# Fitting a minibinder to a DNA glycosylase

The starting design is a 93-residue minibinder set against formamidopyrimidine-DNA glycosylase, a DNA repair enzyme from Pseudomonadota. Its first strand lies beside a target strand, its first helix rests against a helix near the target's N-terminus, and a loop reaches toward a neighbouring surface. Every structure and binding outcome here is computed, not measured.

The target sequence: MPELPEVETVRLGLTPALVGERLSRVAARRPALRLPIPVDLVQRLTGKVVGSLDRRAKYLLLRMIDGPVALIHLGMSGSMTVGPLAGHAEPGPHDHILFETEAGLRVTFRDPRRFGLITLAEPETLDDHPLLAKLGPEPLSEAFDAEVLVRRLNGRQAPIKAALLDQGVVAGLGNIYVSEALFRAGISPLRPAASVTGAWAEALVAAIRAVLGEAIAAGGSSLRDHRQTDGALGYFQHRFAVYDRVGQPCPGCDCDVARTGGIERMVQSGRSTFFCGRRQR

The starting binder: MKKKDKAEIRIKLEPNPYNPSGKIVAKGKITKESFESTKKFLERFIKVLRENPNPPVDLRYEIKNDENKELKKELEKYLKEIEKIQKEKEKKR

The two are predicted to dock like this:
């Protein structure tokens, strides 16, 4: 599932294909994904020049010069591909949106599960768009700090994990990066959200920034680092500390896994939570 | 036209969130038409790499047909430049 780091990686990779380019053709190959695709999508985007490609939370924002903004969400299975238009294979059954440029490239939105979306917004009222208006602060911006987090957690009796999954508290975290951030901060996923104040709030903000920053950076450096891993891979890949590592040792404690059972798993609101019960309080 | 004779560059998310799928994959035969648009994309991608400290993509290039050896060699120059830039950035870490 794409969370903030994966969406940012797509944004950076698509930038050289789209930004500054005139869209010579746009195609919508279905009437709907998660939401109806605007009936005027093709008319409003074709012929426009892309001014920028930005990200808000898990949304890509394709901003036209003198035109609308296309809001794109990858959902669970969405991906974007770039290829030369000349000699390109026929689009497959899951290739739902095509963007073709005057430079001779095709960018394709593929989404086998169709949980993603594409819609249009007006640039003048973008922040008030229903999909964006209630989003919390960007976790990597200066607008997100411990004071802001404490204020947004105030009065919340739900566990901190559930609060951090609320995109109105902080935007862009999902199940993976919440588990990783809570482990790094030493905070139990069961802790009431409102109790995360003071030094704990400071540690959590720092952990969120570190985990997201490391995930984004990993997309640019993964080819070389196998000699610094546990010896399992030909290319270094960042390892999760806890996510999907039930029964394995956690990097934060020295206990005997045979005696303690290692990293734990529980279900919170129908989703798996991964944590170390000895390190996270 | 055979599907395997077409070049394709893809940027795709991989299943592992700590290894986002910024993979550019060129497959199949390179024609003069697809070569020029691919070259323009790679030139812009190199600019993105030089201007950003942590670019998001591993570039892979796979050519299935040897009939375009001169075009293949030309694209390989761009791939080597990309690898060189990425190595230089890793040294600064």
């Amino acid at each position: 599932m794409p969370e903030l780091p994966e969406v940012e990686t797509v944004r950076l990779g698509l930038t050289p294909a789209l930004v500054g380019e005139r869209l010579s053709r746009v195609a919508a190959r279905r009437p709907a994904l998660r939401l109806p695709i605007p009936v005027d999508l093709v008319q409003r985007l074709t012929g426009k020049v892309v001014g920028s490609l930005d990200r808000r939370a898990k949304y890509l924002l394709l901003r036209m010069i003198d035109g609308p903004v296309a809001l794109i969400h990858l959902g669970m299975s969405g991906s974007m591909t770039v290829g030369p238009l000349a000699g390109h294979a026929e689009p497959g059954p899951h290739d739902h949106i095509l963007f073709e440029t005057e430079a001779g490239l095709r960018v394709t939105f593929r989404d086998p599960r169709r949980f993603g979306l594409i819609t249009l917004a007006e640039p003048e009222t973008l922040d008030d768009h229903p999909l964006l208006a209630k989003l919390g602060p960007e976790p990597l911006s200066e607008a997100f700090d411990a004071e802001v987090l404490v204020r947004r957690l105030n009065g919340r009796q739900a566990p901190i994990k559930a609060a951090l999954l609320d995109q109105g508290v902080v935007a862009g975290l999902g199940n993976i990066y919440v588990s990783e951030a809570l482990f790094r901060a030493g905070i139990s996923p069961l802790r009431p959200a409102a109790s995360v104040t003071g030094a704990w709030a400071e540690a959590l903000v720092a952990a969120i920034r570190a985990v997201l920053g490391e995930a984004i950076a990993a997309g640019g450096s993964s080819l070389r680092d196998h000699r610094q891993t546990d010896g399992a891979l030909g290319y270094f890949q960042h390892r999760f500390a806890v996510y999907d590592r039930v029964g394995q040792p956690c990097p934060g404690c020295d206990c005997d896994v045979a005696r303690t059972g290692g990293i734990e798993r529980m279900v919170q609101s129908g989703r798996s939570t991964f944590f170390c019960g000895r390190r996270q309080r | 036209m055979k599907k395997k004779d077409k070049a394709e560059i893809r940027i795709k998310l991989e299943p592992n969130p700590y290894n986002p799928s910024g993979k550019i994959v060129a497959k199949g035969k390179i024609t003069k038409e697809s070569f020029e648009s691919t070259k323009k994309f790679l030139e812009r991608f190199i600019k993105v790499l030089r201007e950003n400290p942590n670019p998001p993509v591993d570039l892979r290039y796979e050519i299935k047909n040897d009939e375009n050896k001169e075009l293949k060699k030309e694209l390989e120059k761009y791939l080597k430049e990309i690898e060189k830039i990425q190595k230089e950035k890793e040294k600064k870490r």

Each step edits the running best and is compared with it.

## 1. L13Q

Binder Leu13, on the first strand, rests against target Val10. What verdict would you give L13Q? Neutral; predicted binding is flat, so leucine stays.

Gln13 finds no stable partner, the binder shifts, and its Pro17 leaves target Ile176. The contacts do not explain why these losses cost so little.

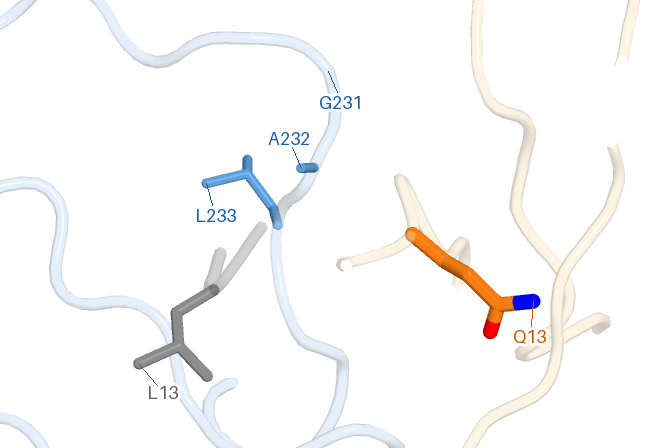
L13Q near target Gly231, Ala232 and Leu233, with the old binder overlaid on the new pose, the old side chain gray, the new one orange and target residues blue. Dashes in these pictures mark polar contacts in a single prediction; some don't hold up in repeat predictions, and the text doesn't count them.

## 2. R44H

Binder Arg44, on the first helix, touches target Pro16 and forms a salt bridge with target Glu21. Is R44H a gain, a loss or a wash? A predicted loss, and arginine remains.

The variant cannot be placed reliably on the target. Histidine is shorter and mostly uncharged, so it probably cannot preserve the salt bridge.

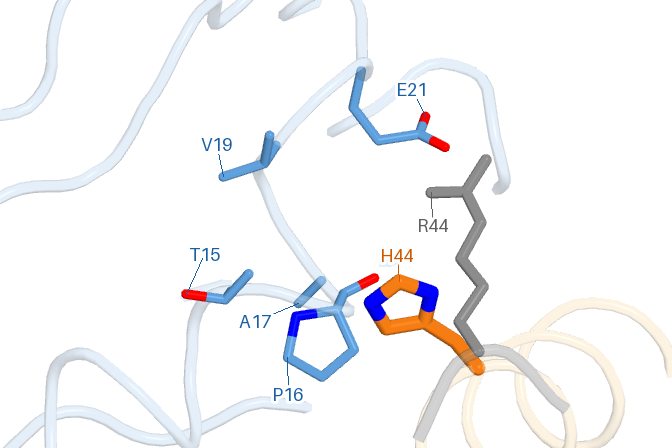
R44H overlaid on the earlier pose, near target Pro16 and Glu21.

## 3. S34K

Earlier in that helix, binder Ser34 sits against target Pro84. What happens if we go with S34K? Predicted binding gets weaker, leaving the start as the running best.

No convincing bound arrangement emerges. A long, charged lysine may be a poor match for proline's nonpolar ring.

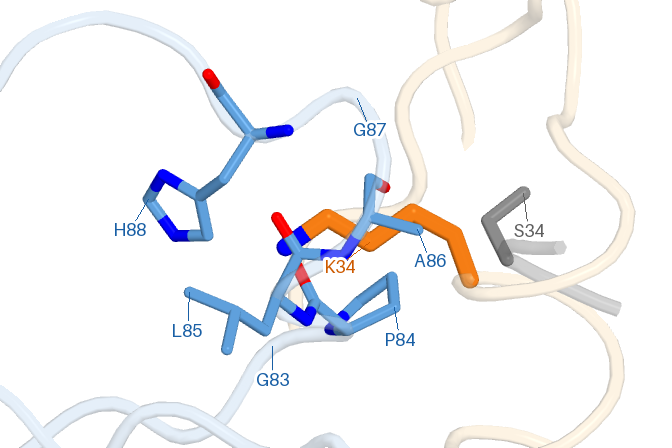
S34K overlaid on the earlier pose, near target Pro84, Ala86 and His88.

## 4. S34I

Binder Ser34 still meets target Pro84. What is your verdict on S34I? Strongly favourable; predicted binding rises by a wide margin, and this becomes the running best.

Ile34 touches both Pro84 and Ala86 of the target, and the binder resettles with its Pro56 against target Gly219. Given lysine's result, the benefit probably comes from compact hydrophobic bulk rather than size alone.

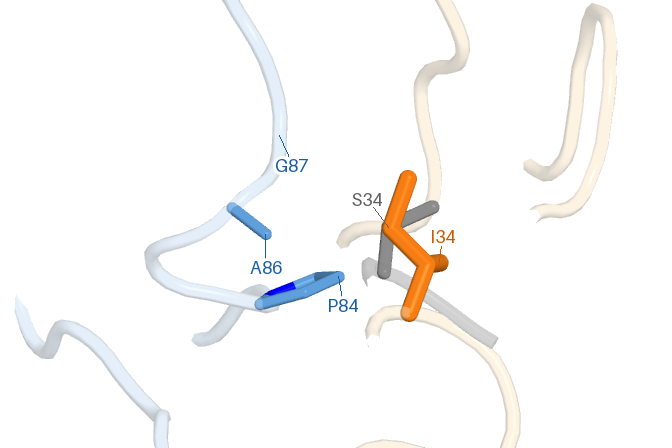
S34I beside target Pro84, Ala86 and Gly87.

## 5. P55D

Binder Pro55, in a loop, nestles against target Thr9 and Gly219. A quick check on P55D: gain, loss or wash? A large predicted loss, so proline is kept.

The binder's placement becomes uncertain. Aspartate may loosen a loop that proline held rigid, while putting a charge where it is costly to bury.

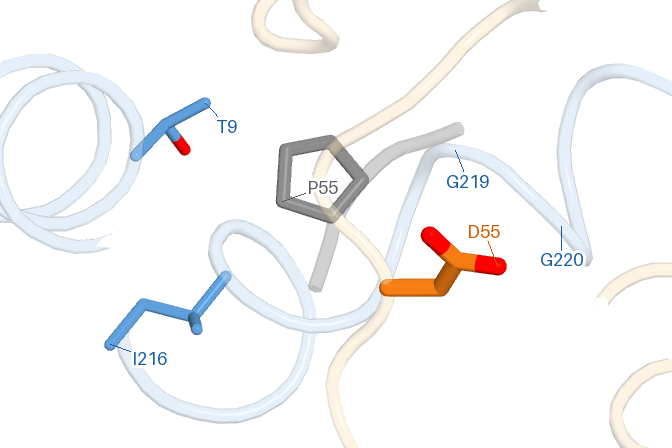
P55D near target Thr9, Ile216 and Gly219.

## 6. Y18G

In another loop, binder Tyr18 leans on target Phe240 and hydrogen-bonds to target Asp244. What happens to binding with Y18G? Very little in the prediction, and the running best stands.

Gly18 makes a backbone hydrogen bond to target Glu6, and binder Pro20 meets target Pro5. Meanwhile, binder Pro17 and Pro56 let go of target Ile176 and Gly219, respectively. The gains and losses may simply cancel.

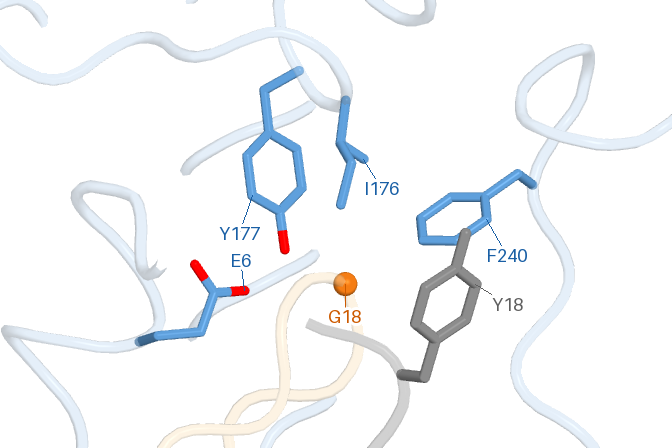
Y18G near target Glu6, Ile176 and Phe240, with the old binder overlaid on the new pose.

## 7. K6E

Binder Lys6, also in a loop, only grazes target His88. How would you judge K6E? Neutral; modelled binding holds level, and the substitution is dropped.

The binder shifts, and its Glu6 just brushes target Ala86. This position seems too peripheral for a charge reversal to matter.

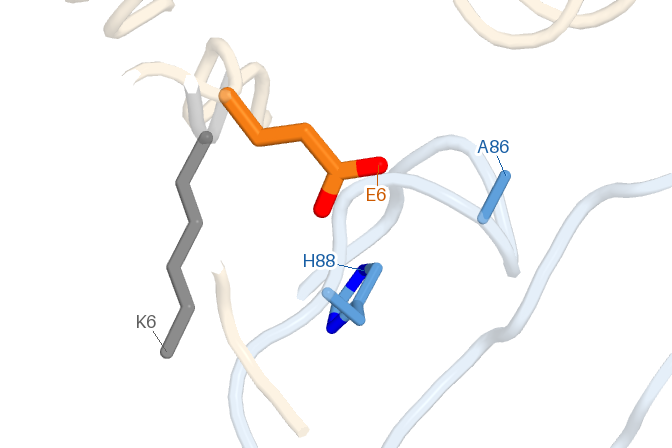
K6E near target Ala86 and His88.

## 8. F45H

Binder Phe45, on the first helix, lies against target Pro16. Does F45H bring a gain, a loss or a wash? A loss in predicted binding, so phenylalanine stays.

His45 still touches that proline, but the binder moves. Its Lys12 meets target Thr81, its Ser37 trades target Gly104 for Pro84, and its Tyr18 and Pro56 lose their links to target Asp244 and Gly219. A smaller, more polar ring probably seats the helix less well.

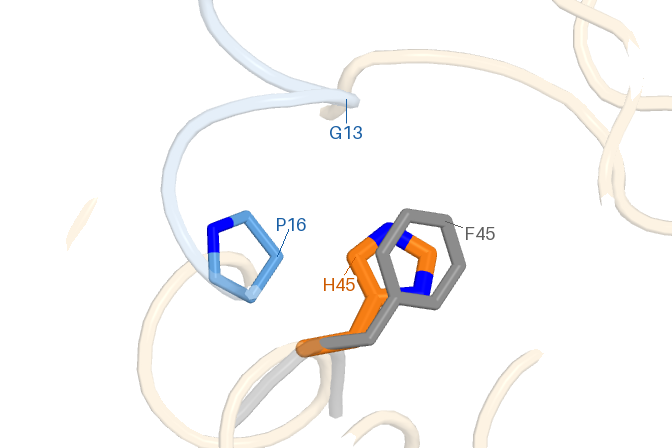
F45H beside target Gly13 and Pro16.

## 9. R10A

Binder Arg10, on the first strand, contacts target Thr81. What happens if we choose R10A? Computed binding is roughly unchanged, and arginine is retained.

Ala10 skims target Thr81, Val82 and Gly83. Binder Asn54 picks up target Ile216, while binder Pro56 loses target Gly219. The long, charged side chain appears dispensable here.

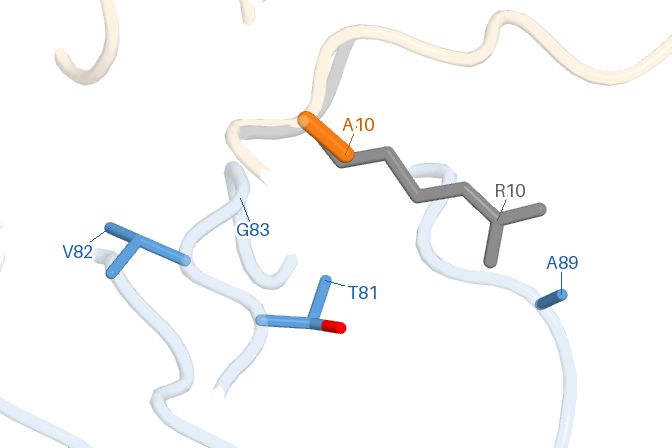
R10A alongside target Thr81, Val82 and Gly83.

## 10. F45K

Back on the first helix, binder Phe45 covers target Pro16. What verdict does F45K deserve? Very unfavourable; predicted binding falls sharply, and Phe45 remains.

The variant has no dependable position on the target. Together with histidine's milder loss, this suggests that the site prefers a nonpolar ring and tolerates a flexible, charged chain especially poorly.

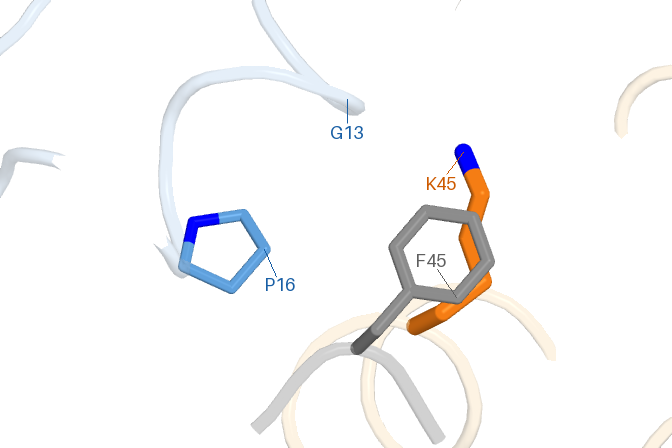
F45K overlaid on the earlier pose, near target Gly13 and Pro16.

## 11. Y18G and R60D

Binder Tyr18 contacts target Phe240 and Asp244, while binder Arg60, on the third strand, has no consistent target partner. Are Y18G and R60D together a gain, a loss or a wash? A predicted gain, and both are carried forward.

Gly18 again bonds through its backbone to target Glu6, while Asp60 makes no lasting contact. Since Y18G alone is neutral, R60D seems to contribute, but whether it needs the glycine is untested. The contacts do not explain its effect.

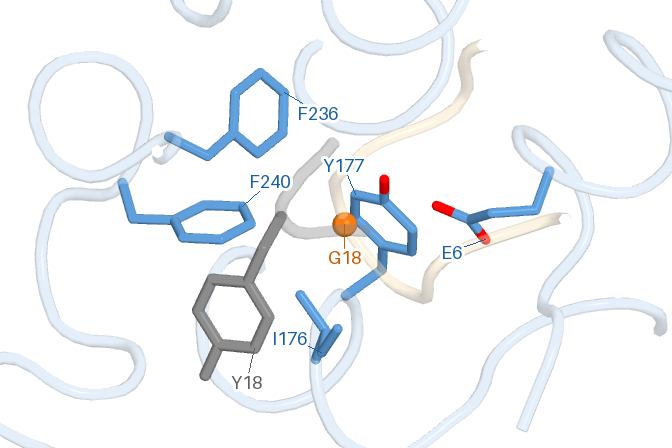
Y18G near target Glu6, Tyr177 and Phe240, with the old binder overlaid on the new pose.

## 12. E90F

In the running best, Glu90 on the binder's second helix has no regular contact with the target. What does E90F do to binding? Nothing much, by prediction, so it is set aside.

Phe90 reaches target Ser222, but a small polar partner probably offers an aromatic ring little to gain.

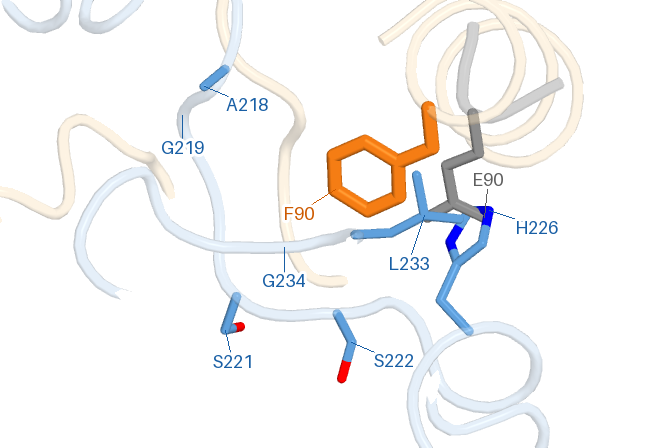
E90F near target Ser221, Ser222 and His226.

## 13. G22I

Binder Gly22, on the second strand, makes no sustained contact with the target. What verdict would you give G22I? Highly favourable; predicted binding climbs substantially, giving a new running best.

Ile22 presses against target Thr9, and binder Pro20 gains target Ala215, although binder Arg93 loses a hydrogen bond to the backbone of target Ala217. Isoleucine may fill space that glycine left empty, and its beta-branched shape may also steady the strand.

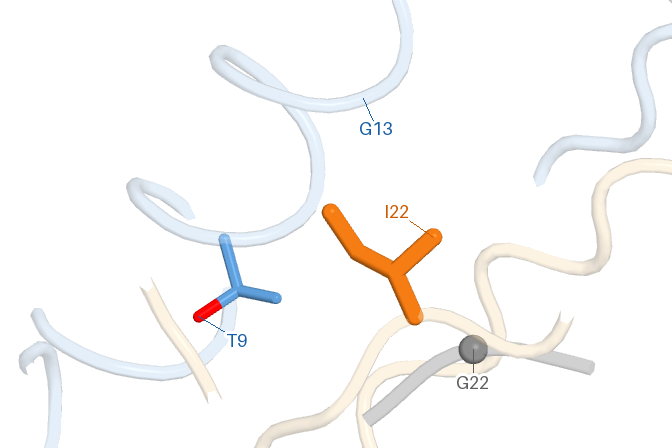
G22I beside target Thr9 and Gly13.

## 14. I22H

Binder Ile22 now rests on target Thr9. Is I22H a gain, a loss or a wash? A computed loss, so isoleucine stays.

His22 still touches that threonine, and binder Gly18 adds a backbone hydrogen bond to target Tyr177. However, binder Ile11, Glu14 and Pro20 lose their packing against target Val82, Ser79 and Pro5, respectively. A flat, polar ring probably fits less well than isoleucine, unsettling nearby contacts.

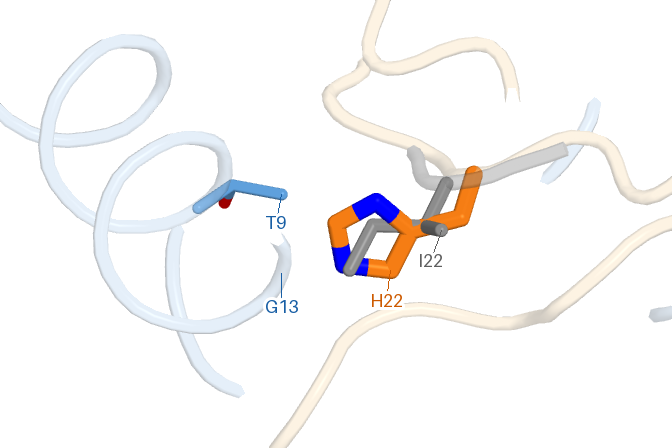
I22H beside target Thr9 and Gly13.

## What this target wants

The best design overall comes from step 13. It carries Y18G, G22I, S34I and R60D, has a confidently modelled interface, and is predicted to bind far better than the start.

Its sequence: MKKKDKAEIRIKLEPNPGNPSIKIVAKGKITKEIFESTKKFLERFIKVLRENPNPPVDLDYEIKNDENKELKKELEKYLKEIEKIQKEKEKKR

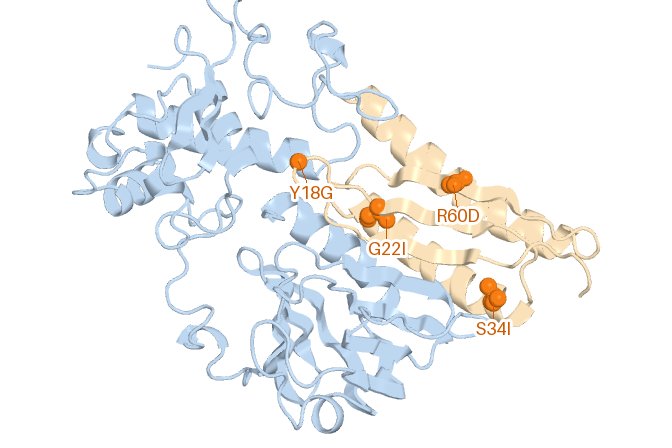
The whole final complex, with the target pale blue, the binder pale orange and the side chains that differ from the start as orange spheres.

In this model, binder Ile11 and Leu13 pair backbone to backbone with target Val82 and Met80. Binder Phe41 sits among target Pro16, Ala17, Val82 and Leu105, while binder Pro15, Pro17 and Pro20 lie against the target's N-terminal end. That phenylalanine and those prolines are never varied, so their importance is inferred from structure alone.

The predictions favour branched hydrophobic side chains at binder positions 22 and 34, facing target Thr9 and Pro84. They also favour a nonpolar ring at binder position 45 over target Pro16, an arginine at 44 that reaches target Glu21, and a proline at 55 against target Thr9. Binder Gly18 and Asp60 are favoured as a pair, while the substitutions tried at 6, 10, 13 and 90 make little difference.

By the same predictions, a binder should avoid histidine at 22, 44 and 45, lysine at 34, and above all lysine at 45 or aspartate at 55, where a charge replaces a nonpolar ring at the interface.